Side-chain swaps in a nanobody modelled against a RelE toxin

The starting design is a nanobody that sets all three of its binding loops (CDR1, CDR2 and CDR3) against the addiction module toxin RelE from the Parcubacteria group, or possibly one domain of it. Nothing here is measured in a laboratory: the structures are predicted, and each effect is judged from the modelled interface.

Target sequence: MEIIFLPVFKKEIDELPERIRKMAEKKLKIFLKDPFEKSLKTHKLKGNLNWMCFFWINRDYRIGFEIVNKKTVRLYYARIHDKMYKK

Starting nanobody sequence: QVQLQESGGGLVQPGGSLRLSCAASGSLSILVSMGWYRQTPGNQRELVATIARNGITNYADSLKGRFTISRENAENTVYLQMNSLKPEDTAIYYCKYRELRPGFRLADYWGQGTQVTVSS

In silico complex, binder last:
């Protein structure tokens, strides 16, 4: 799985608390092997954002991503779950 | 730093086969993908094939069916099986290793290249 990081994703990763950012790195390792691995709890967003998915960093934090094609994903957000539908 | 050791190049007759290998060492980071590119004099390097950490492969369209990329699961070694070789396959073949480093940084590493020559 090839990965593209959007600028907003890089910004949001850098703004995470250090503990959460380290958890995100571990989850991304799992994601690179299988984006739908059970522990990631990968879901589509609802409504107009249904072209985007997210997976869990932990109970409170999510990484939002797009499956561009069979070979490539684009990472958009790393944020609190409540903010996934804002913007 | 990641070091790449390529092998398997050489001289072969048209219609012959070669198997390239590339072993990566020294990485402490997460593999994203490995692959092969090739270059002829006066031209840019062109994609031959890649294989991702999860096994997804990508091939240049013109090479589908003749070349197969595979990866050794435990050792960060990638192979390129090249069949039905043609004189136009003559090139330097470069191994590429892409990793995700701490701080969400992507890094690319290249081998020194191995010469493949298909003589008519």
């Amino acid at each position: 799985m090839e990965i593209i990081f959007l600028p907003v994703f890089k910004k949001e990763i850098d703004e995470l608390p250090e503990r959460i950012r380290k958890m995100a790195e571990k989850k991304l390792k799992i994601f690179l092997k299988d984006p739908f691995e059970k522990s990631l709890k990968t879901h589509k967003l609802k409504g107009n954002l249904n072209w985007m998915c997210f997976f869990w960093i932990n109970r409170d934090y999510r990484i939002g991503f797009e499956i561009v094609n069979k070979k490539t994903v684009r990472l958009y957000y790393a944020r609190i779950h409540d903010k996934m539908y804002k913007k | 730093q990641v070091q790449l050791q390529e092998s398997g190049g050489g001289l072969v007759q048209p219609g012959g086969s070669l198997r390239l290998s590339c072993a990566a060492s020294g990485s402490l980071s997460i593999l994203v993908s490995m692959g092969w590119y090739r270059q002829t004099p006066g031209n840019q390097r062109e994609l031959v094939a890649t294989i991702a950490r999860n096994g997804i492969t990508n091939y240049a369209d013109s090479l589908k069916g003749r070349f197969t990329i595979s990866r050794e699961n435990a050792e960060n070694t990638v192979y390129l099986q090249m069949n039905s070789l043609k004189p136009e396959d003559t090139a330097i073949y470069y191994c590429k290793y892409r990793e995700l480093r701490p701080g969400f940084r992507l890094a690319d590493y290249w081998g020194q290249g191995t010469q493949v020559t298909v003589s008519s």

Residues are numbered sequentially along each chain, not by an antibody scheme. In CDR3, the binder's Phe104, Leu100 and Leu106 cover a largely hydrophobic patch that includes the target's Phe5, Phe9, Ile13 and Leu28. CDR2 lies against the target's Met1, Leu32, Lys33 and Lys71. In CDR1, the binder's Ile30 rests on target Lys29, while binder Ser33 and Arg98, the latter from CDR3, share target Glu2. Each trial is built on and compared with the working design, the best one up to that point.

Trial 1 makes the CDR3 swap p.Gly103Gln, and predicted binding is much weaker. The backbone of binder Gly103 donates or accepts a hydrogen bond with target Glu25, whereas the variant has no reliable placement on the target. Glycine can adopt backbone angles that other residues find costly, so a side chain here may distort the loop or crowd the target's helix.

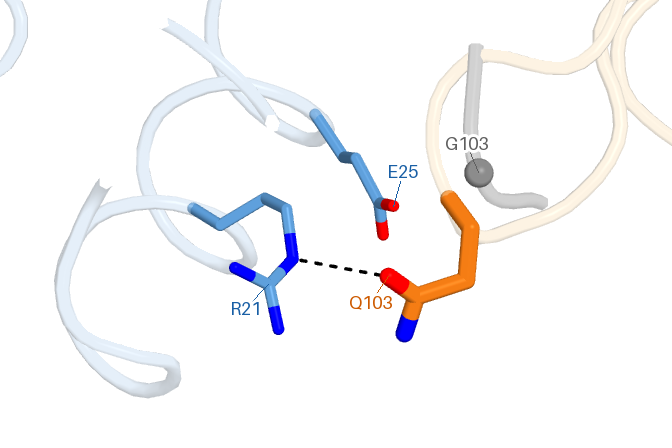
The p.Gly103Gln swap beside target Arg21 and Glu25, with the old side chain in gray, the new one in orange and target residues in blue. In every panel, a dashed line is a polar contact in that particular model; the description keeps to bonds found in a majority of the models.

Trial 2 pairs p.Ile30Leu in CDR1 with p.Gly103Ser in CDR3. Predicted affinity decreases sharply. The original residues contact target Lys29 and Glu25, respectively, but the new complex is too uncertain to show what replaces those contacts. The result fits a need for glycine at 103, although the two swaps cannot be separated.

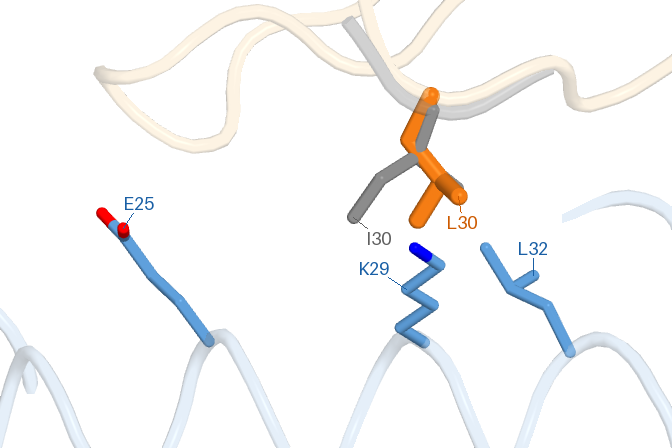
Position 30 with p.Ile30Leu, overlaid on the earlier pose near target Glu25, Lys29 and Leu32.

With p.Leu31Lys in CDR1, trial 3 greatly reduces predicted binding. Binder Leu31 has no consistent contact with the target, yet the lysine variant finds no dependable pose. The contacts do not explain this; the charge may disturb the loop itself.

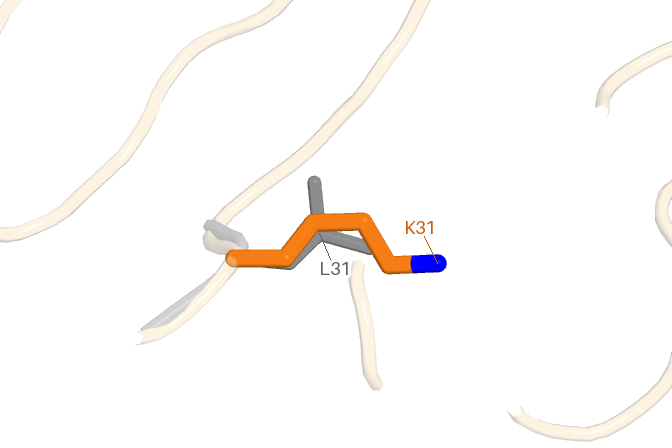
The p.Leu31Lys swap overlaid on the earlier pose, with no target residue near enough to show.

Trial 4 changes two CDR3 neighbours, p.Arg105Tyr and p.Leu106Ser, and predicted binding is far weaker. Binder Arg105 makes no lasting target contact in this design, while Leu106 lies against target Phe5. The variant's position is unresolved. Replacing leucine with a small polar residue could uncover the aromatic ring, but the tyrosine may also contribute.

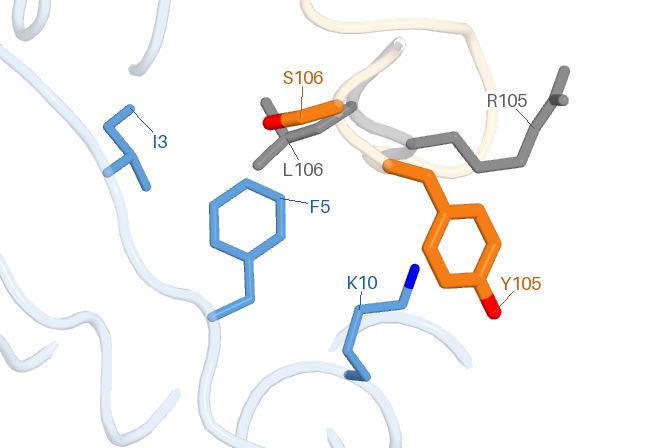
The p.Arg105Tyr and p.Leu106Ser swaps overlaid on the earlier pose, near target Ile3, Phe5 and Lys10.

Trial 5 tests p.Leu106Gly alone, with a large decrease in predicted affinity. The side chain that covered target Phe5 is gone, and no convincing complex forms in the model. Lost hydrophobic packing and a more flexible CDR3 are both plausible causes. After these trials, the starting sequence is still the working design.

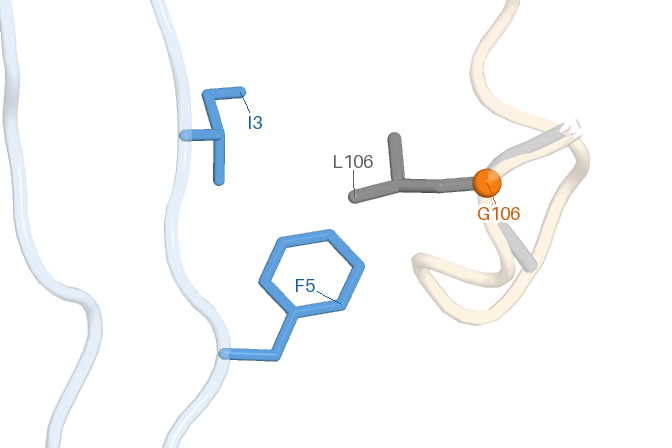
The p.Leu106Gly swap overlaid on the earlier pose, beside target Ile3 and Phe5.

In trial 6, p.Arg53Ile in CDR2 improves predicted binding. Binder Arg53 touches target Leu32, and isoleucine keeps that contact while adding one with target Lys33. A compact hydrophobic group probably suits the leucine and the hydrocarbon stem of the lysine, and it removes a positive charge from a lysine-rich neighbourhood. The working design now carries Ile53.

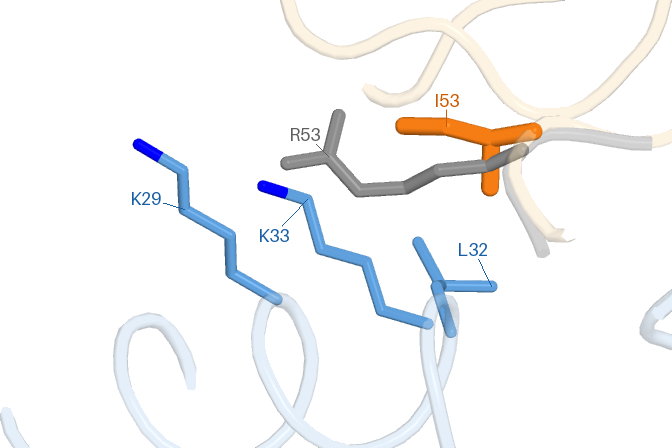
The p.Arg53Ile swap facing target Lys29, Leu32 and Lys33.

Trial 7 introduces p.Ser33Ile in CDR1, and predicted binding is greatly reduced. The binder's serine hydrogen-bonds to target Glu2; with isoleucine, the nanobody cannot be placed with confidence. The likely problem is a bulkier, nonpolar side chain that offers the carboxylate no hydrogen bond. Ser33 stays.

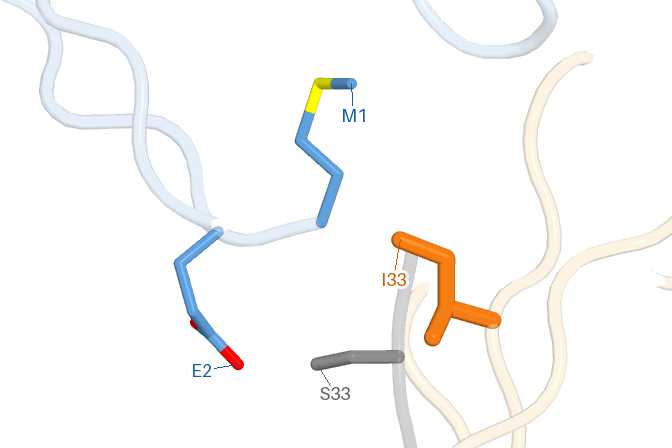
The p.Ser33Ile swap next to target Met1 and Glu2.

For p.Phe104Val in CDR3, trial 8 shows a large increase in predicted affinity. In the working design, binder Phe104 contacts the target's Phe5, Phe9, Ile13, Arg21, Ala24, Glu25 and Leu28. Valine keeps all of these except Arg21 and Ala24. Elsewhere, binder Val32 now meets target Leu32, and binder Arg105 forms a salt bridge with target Asp14. The smaller side chain seems to fill the hydrophobic patch well enough while letting the surrounding loops settle closer. Val104 joins Ile53 in the working design.

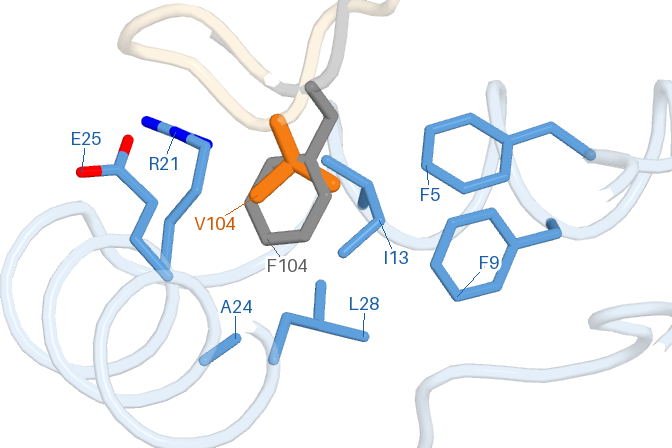
The p.Phe104Val swap among target Phe5, Phe9, Ile13, Arg21, Ala24, Glu25 and Leu28.

Trial 9 applies p.Arg105Tyr by itself, and predicted binding becomes much weaker. Binder Arg105 loses its salt bridge with target Asp14, and the tyrosine only grazes target Phe5 and Lys10. A neutral ring evidently gains too little packing to replace the charge pair, so the arginine is kept.

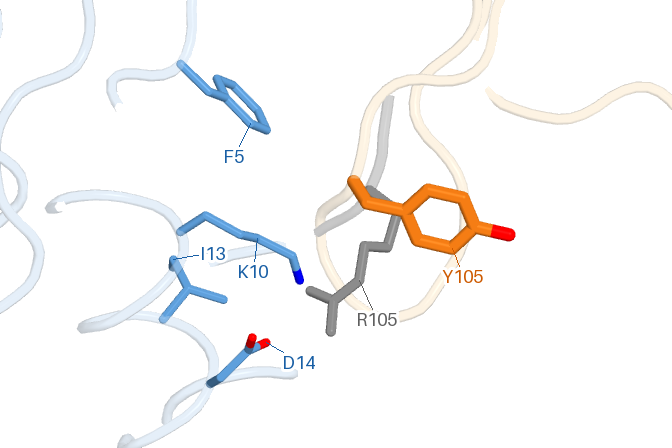
The p.Arg105Tyr swap near target Phe5, Lys10, Ile13 and Asp14.

Trial 10 combines p.Ile30Phe and p.Leu31Met in CDR1, and predicted binding is stronger. Where binder Ile30 contacts only target Lys29, phenylalanine also reaches Leu32 and Lys33. Binder Leu31 has a faint contact with target Leu32 by this stage, and methionine makes no regular contact. Binder Arg98 gains a hydrogen bond to the backbone of target Ile3, while binder Val104 loses touch with target Leu28. The ring's wider reach along the helix is a plausible explanation, but neither swap is tested alone. Both enter the working design.

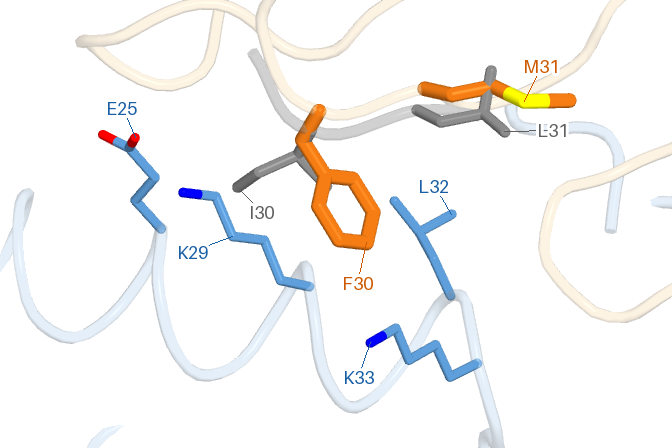
The p.Ile30Phe and p.Leu31Met swaps alongside target Glu25, Lys29, Leu32 and Lys33.

Trial 11 returns to p.Leu106Gly in this newer background. Predicted affinity again decreases steeply. Binder Leu106 now lies against both Ile3 and Phe5 on the target's first strand, whereas glycine holds no contact and the nanobody takes a different pose. Together with trial 5, this suggests that the leucine helps to fix the binder's orientation.

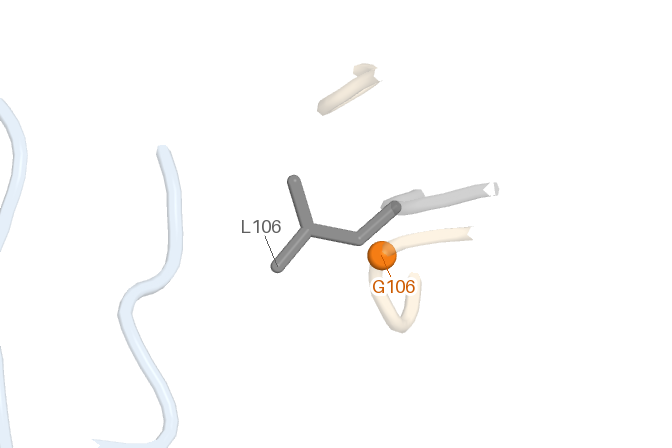
The p.Leu106Gly swap with the earlier binder overlaid on the new pose, where no target residue is near enough to show.

In trial 12, p.Asn54Tyr in CDR2 accompanies p.Val104Thr in CDR3, and predicted binding is much reduced. Binder Asn54 hydrogen-bonds to the backbone of target Met1 and rests against Met1 and Lys33, while Val104 contacts target Phe5, Phe9, Ile13 and Glu25. The variant has no trustworthy pose. Tyrosine may be too large for the first site, and threonine brings a hydroxyl into the mostly hydrophobic second one; either or both could be responsible.

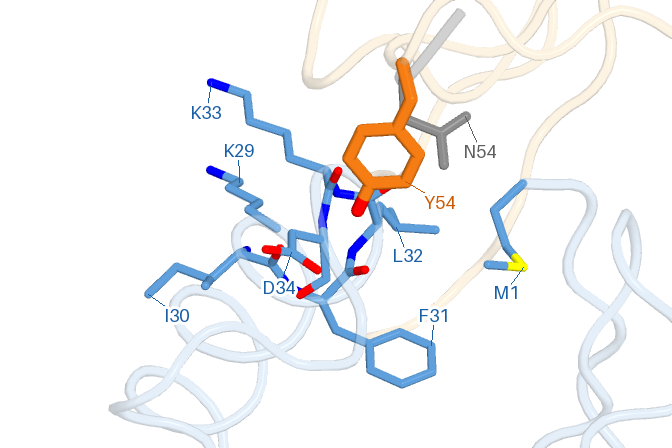
Position 54 with p.Asn54Tyr, overlaid on the earlier pose near target Met1 and the stretch from Lys29 to Asp34.

Trial 13 makes the single swap p.Asn54Asp, which leaves predicted binding far weaker. The asparagine's contacts with target Met1 and Lys33 give way to an uncertain complex. Aspartate has nearly the same shape but cannot donate a hydrogen bond from its side chain, which may matter if the partner is the Met1 backbone carbonyl. The nearby target lysine does not appear to compensate.

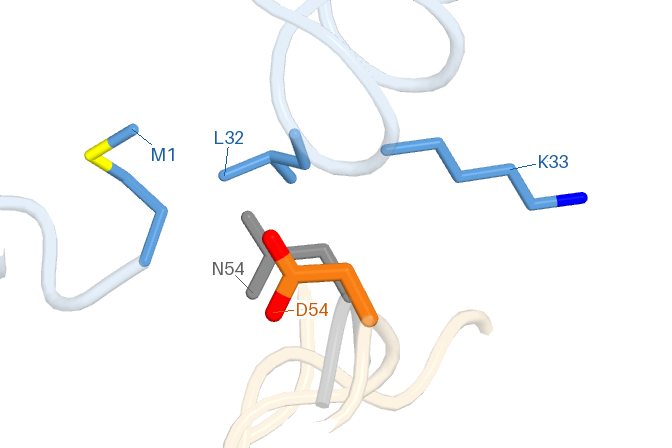
The p.Asn54Asp swap overlaid on the earlier pose, beside target Met1, Leu32 and Lys33.

Trial 14 places p.Leu100Tyr in CDR3, and the decrease in predicted affinity is large. Binder Leu100 sits against target Leu28, but the tyrosine variant does not settle into a credible pose. The longer, rigid ring and its hydroxyl may fit poorly where two leucines meet.

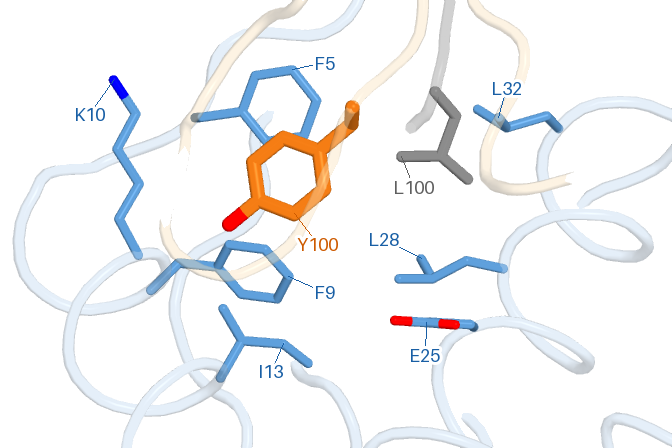
The p.Leu100Tyr swap with target Phe5, Phe9, Lys10, Ile13, Glu25, Leu28 and Leu32.

Trial 15 couples p.Phe30Tyr in CDR1 with p.Leu106Val in CDR3, giving much weaker predicted binding. Binder Phe30 covers target Lys29, Leu32 and Lys33, and Leu106 covers target Ile3 and Phe5; the variant's contacts cannot be read reliably. Valine may be too short to reach the strand, in keeping with the other small residues tried at 106, but the added hydroxyl at 30 cannot be excluded.

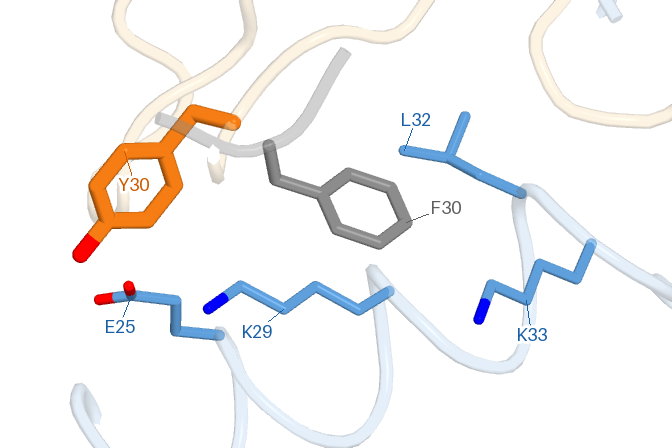
Position 30 with p.Phe30Tyr, overlaid on the earlier pose near target Glu25, Lys29, Leu32 and Lys33.

With p.Asn54Gln in trial 16, predicted binding is reduced. Glutamine retains the hydrogen bond to the backbone of target Met1 and the packing against Met1 and Lys33, so the contacts alone do not account for the loss. The loss is milder than with aspartate, suggesting that the amide matters and that asparagine's shorter length fits better. Asn54 is retained.

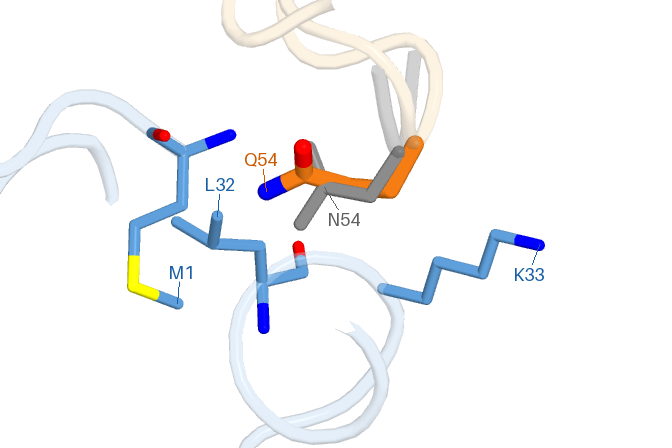
The p.Asn54Gln swap beside target Met1, Leu32 and Lys33.

The best design overall is the one from trial 10, carrying p.Ile30Phe, p.Leu31Met, p.Arg53Ile and p.Phe104Val. Its predicted binding is much stronger than that of the starting design, and its interface is modelled with confidence.

Final nanobody sequence: QVQLQESGGGLVQPGGSLRLSCAASGSLSFMVSMGWYRQTPGNQRELVATIAINGITNYADSLKGRFTISRENAENTVYLQMNSLKPEDTAIYYCKYRELRPGVRLADYWGQGTQVTVSS

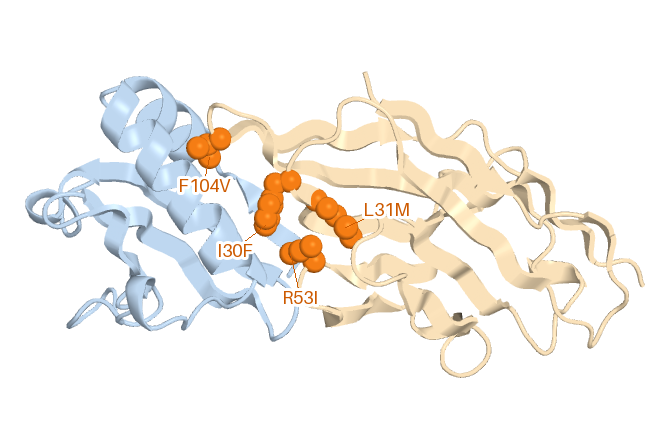
The whole final complex, with the target in pale blue, the binder in pale orange and side chains that differ from the start as orange spheres.

Against this target, the predictions favor well-fitted hydrophobic side chains over sheer bulk in CDR3: valine at 104 for the target's Phe5, Phe9 and Ile13, leucine at 100 for Leu28, and leucine at 106 for Ile3 and Phe5. Along the target's Lys29, Leu32 and Lys33, they favor nonpolar cover from binder Ile53 and Val32 and probably Phe30, whose gain is seen only together with Met31. The favored polar anchors are binder Ser33 for target Glu2, Asn54 for the Met1 backbone, Arg105 for Asp14, and the Gly103 backbone for Glu25. Binder Arg98 at the target's Ile3 backbone, Ala52 at Met1 and residues 56 to 58 at Lys71 complete the modelled interface but are untested. The predictions argue against adding a side chain at 103, shortening 106, placing a large ring at 100 or 104, putting lysine at 31, or replacing the hydrogen-bonding and charged residues at 33, 54 and 105, even with a close relative in the case of Asn54.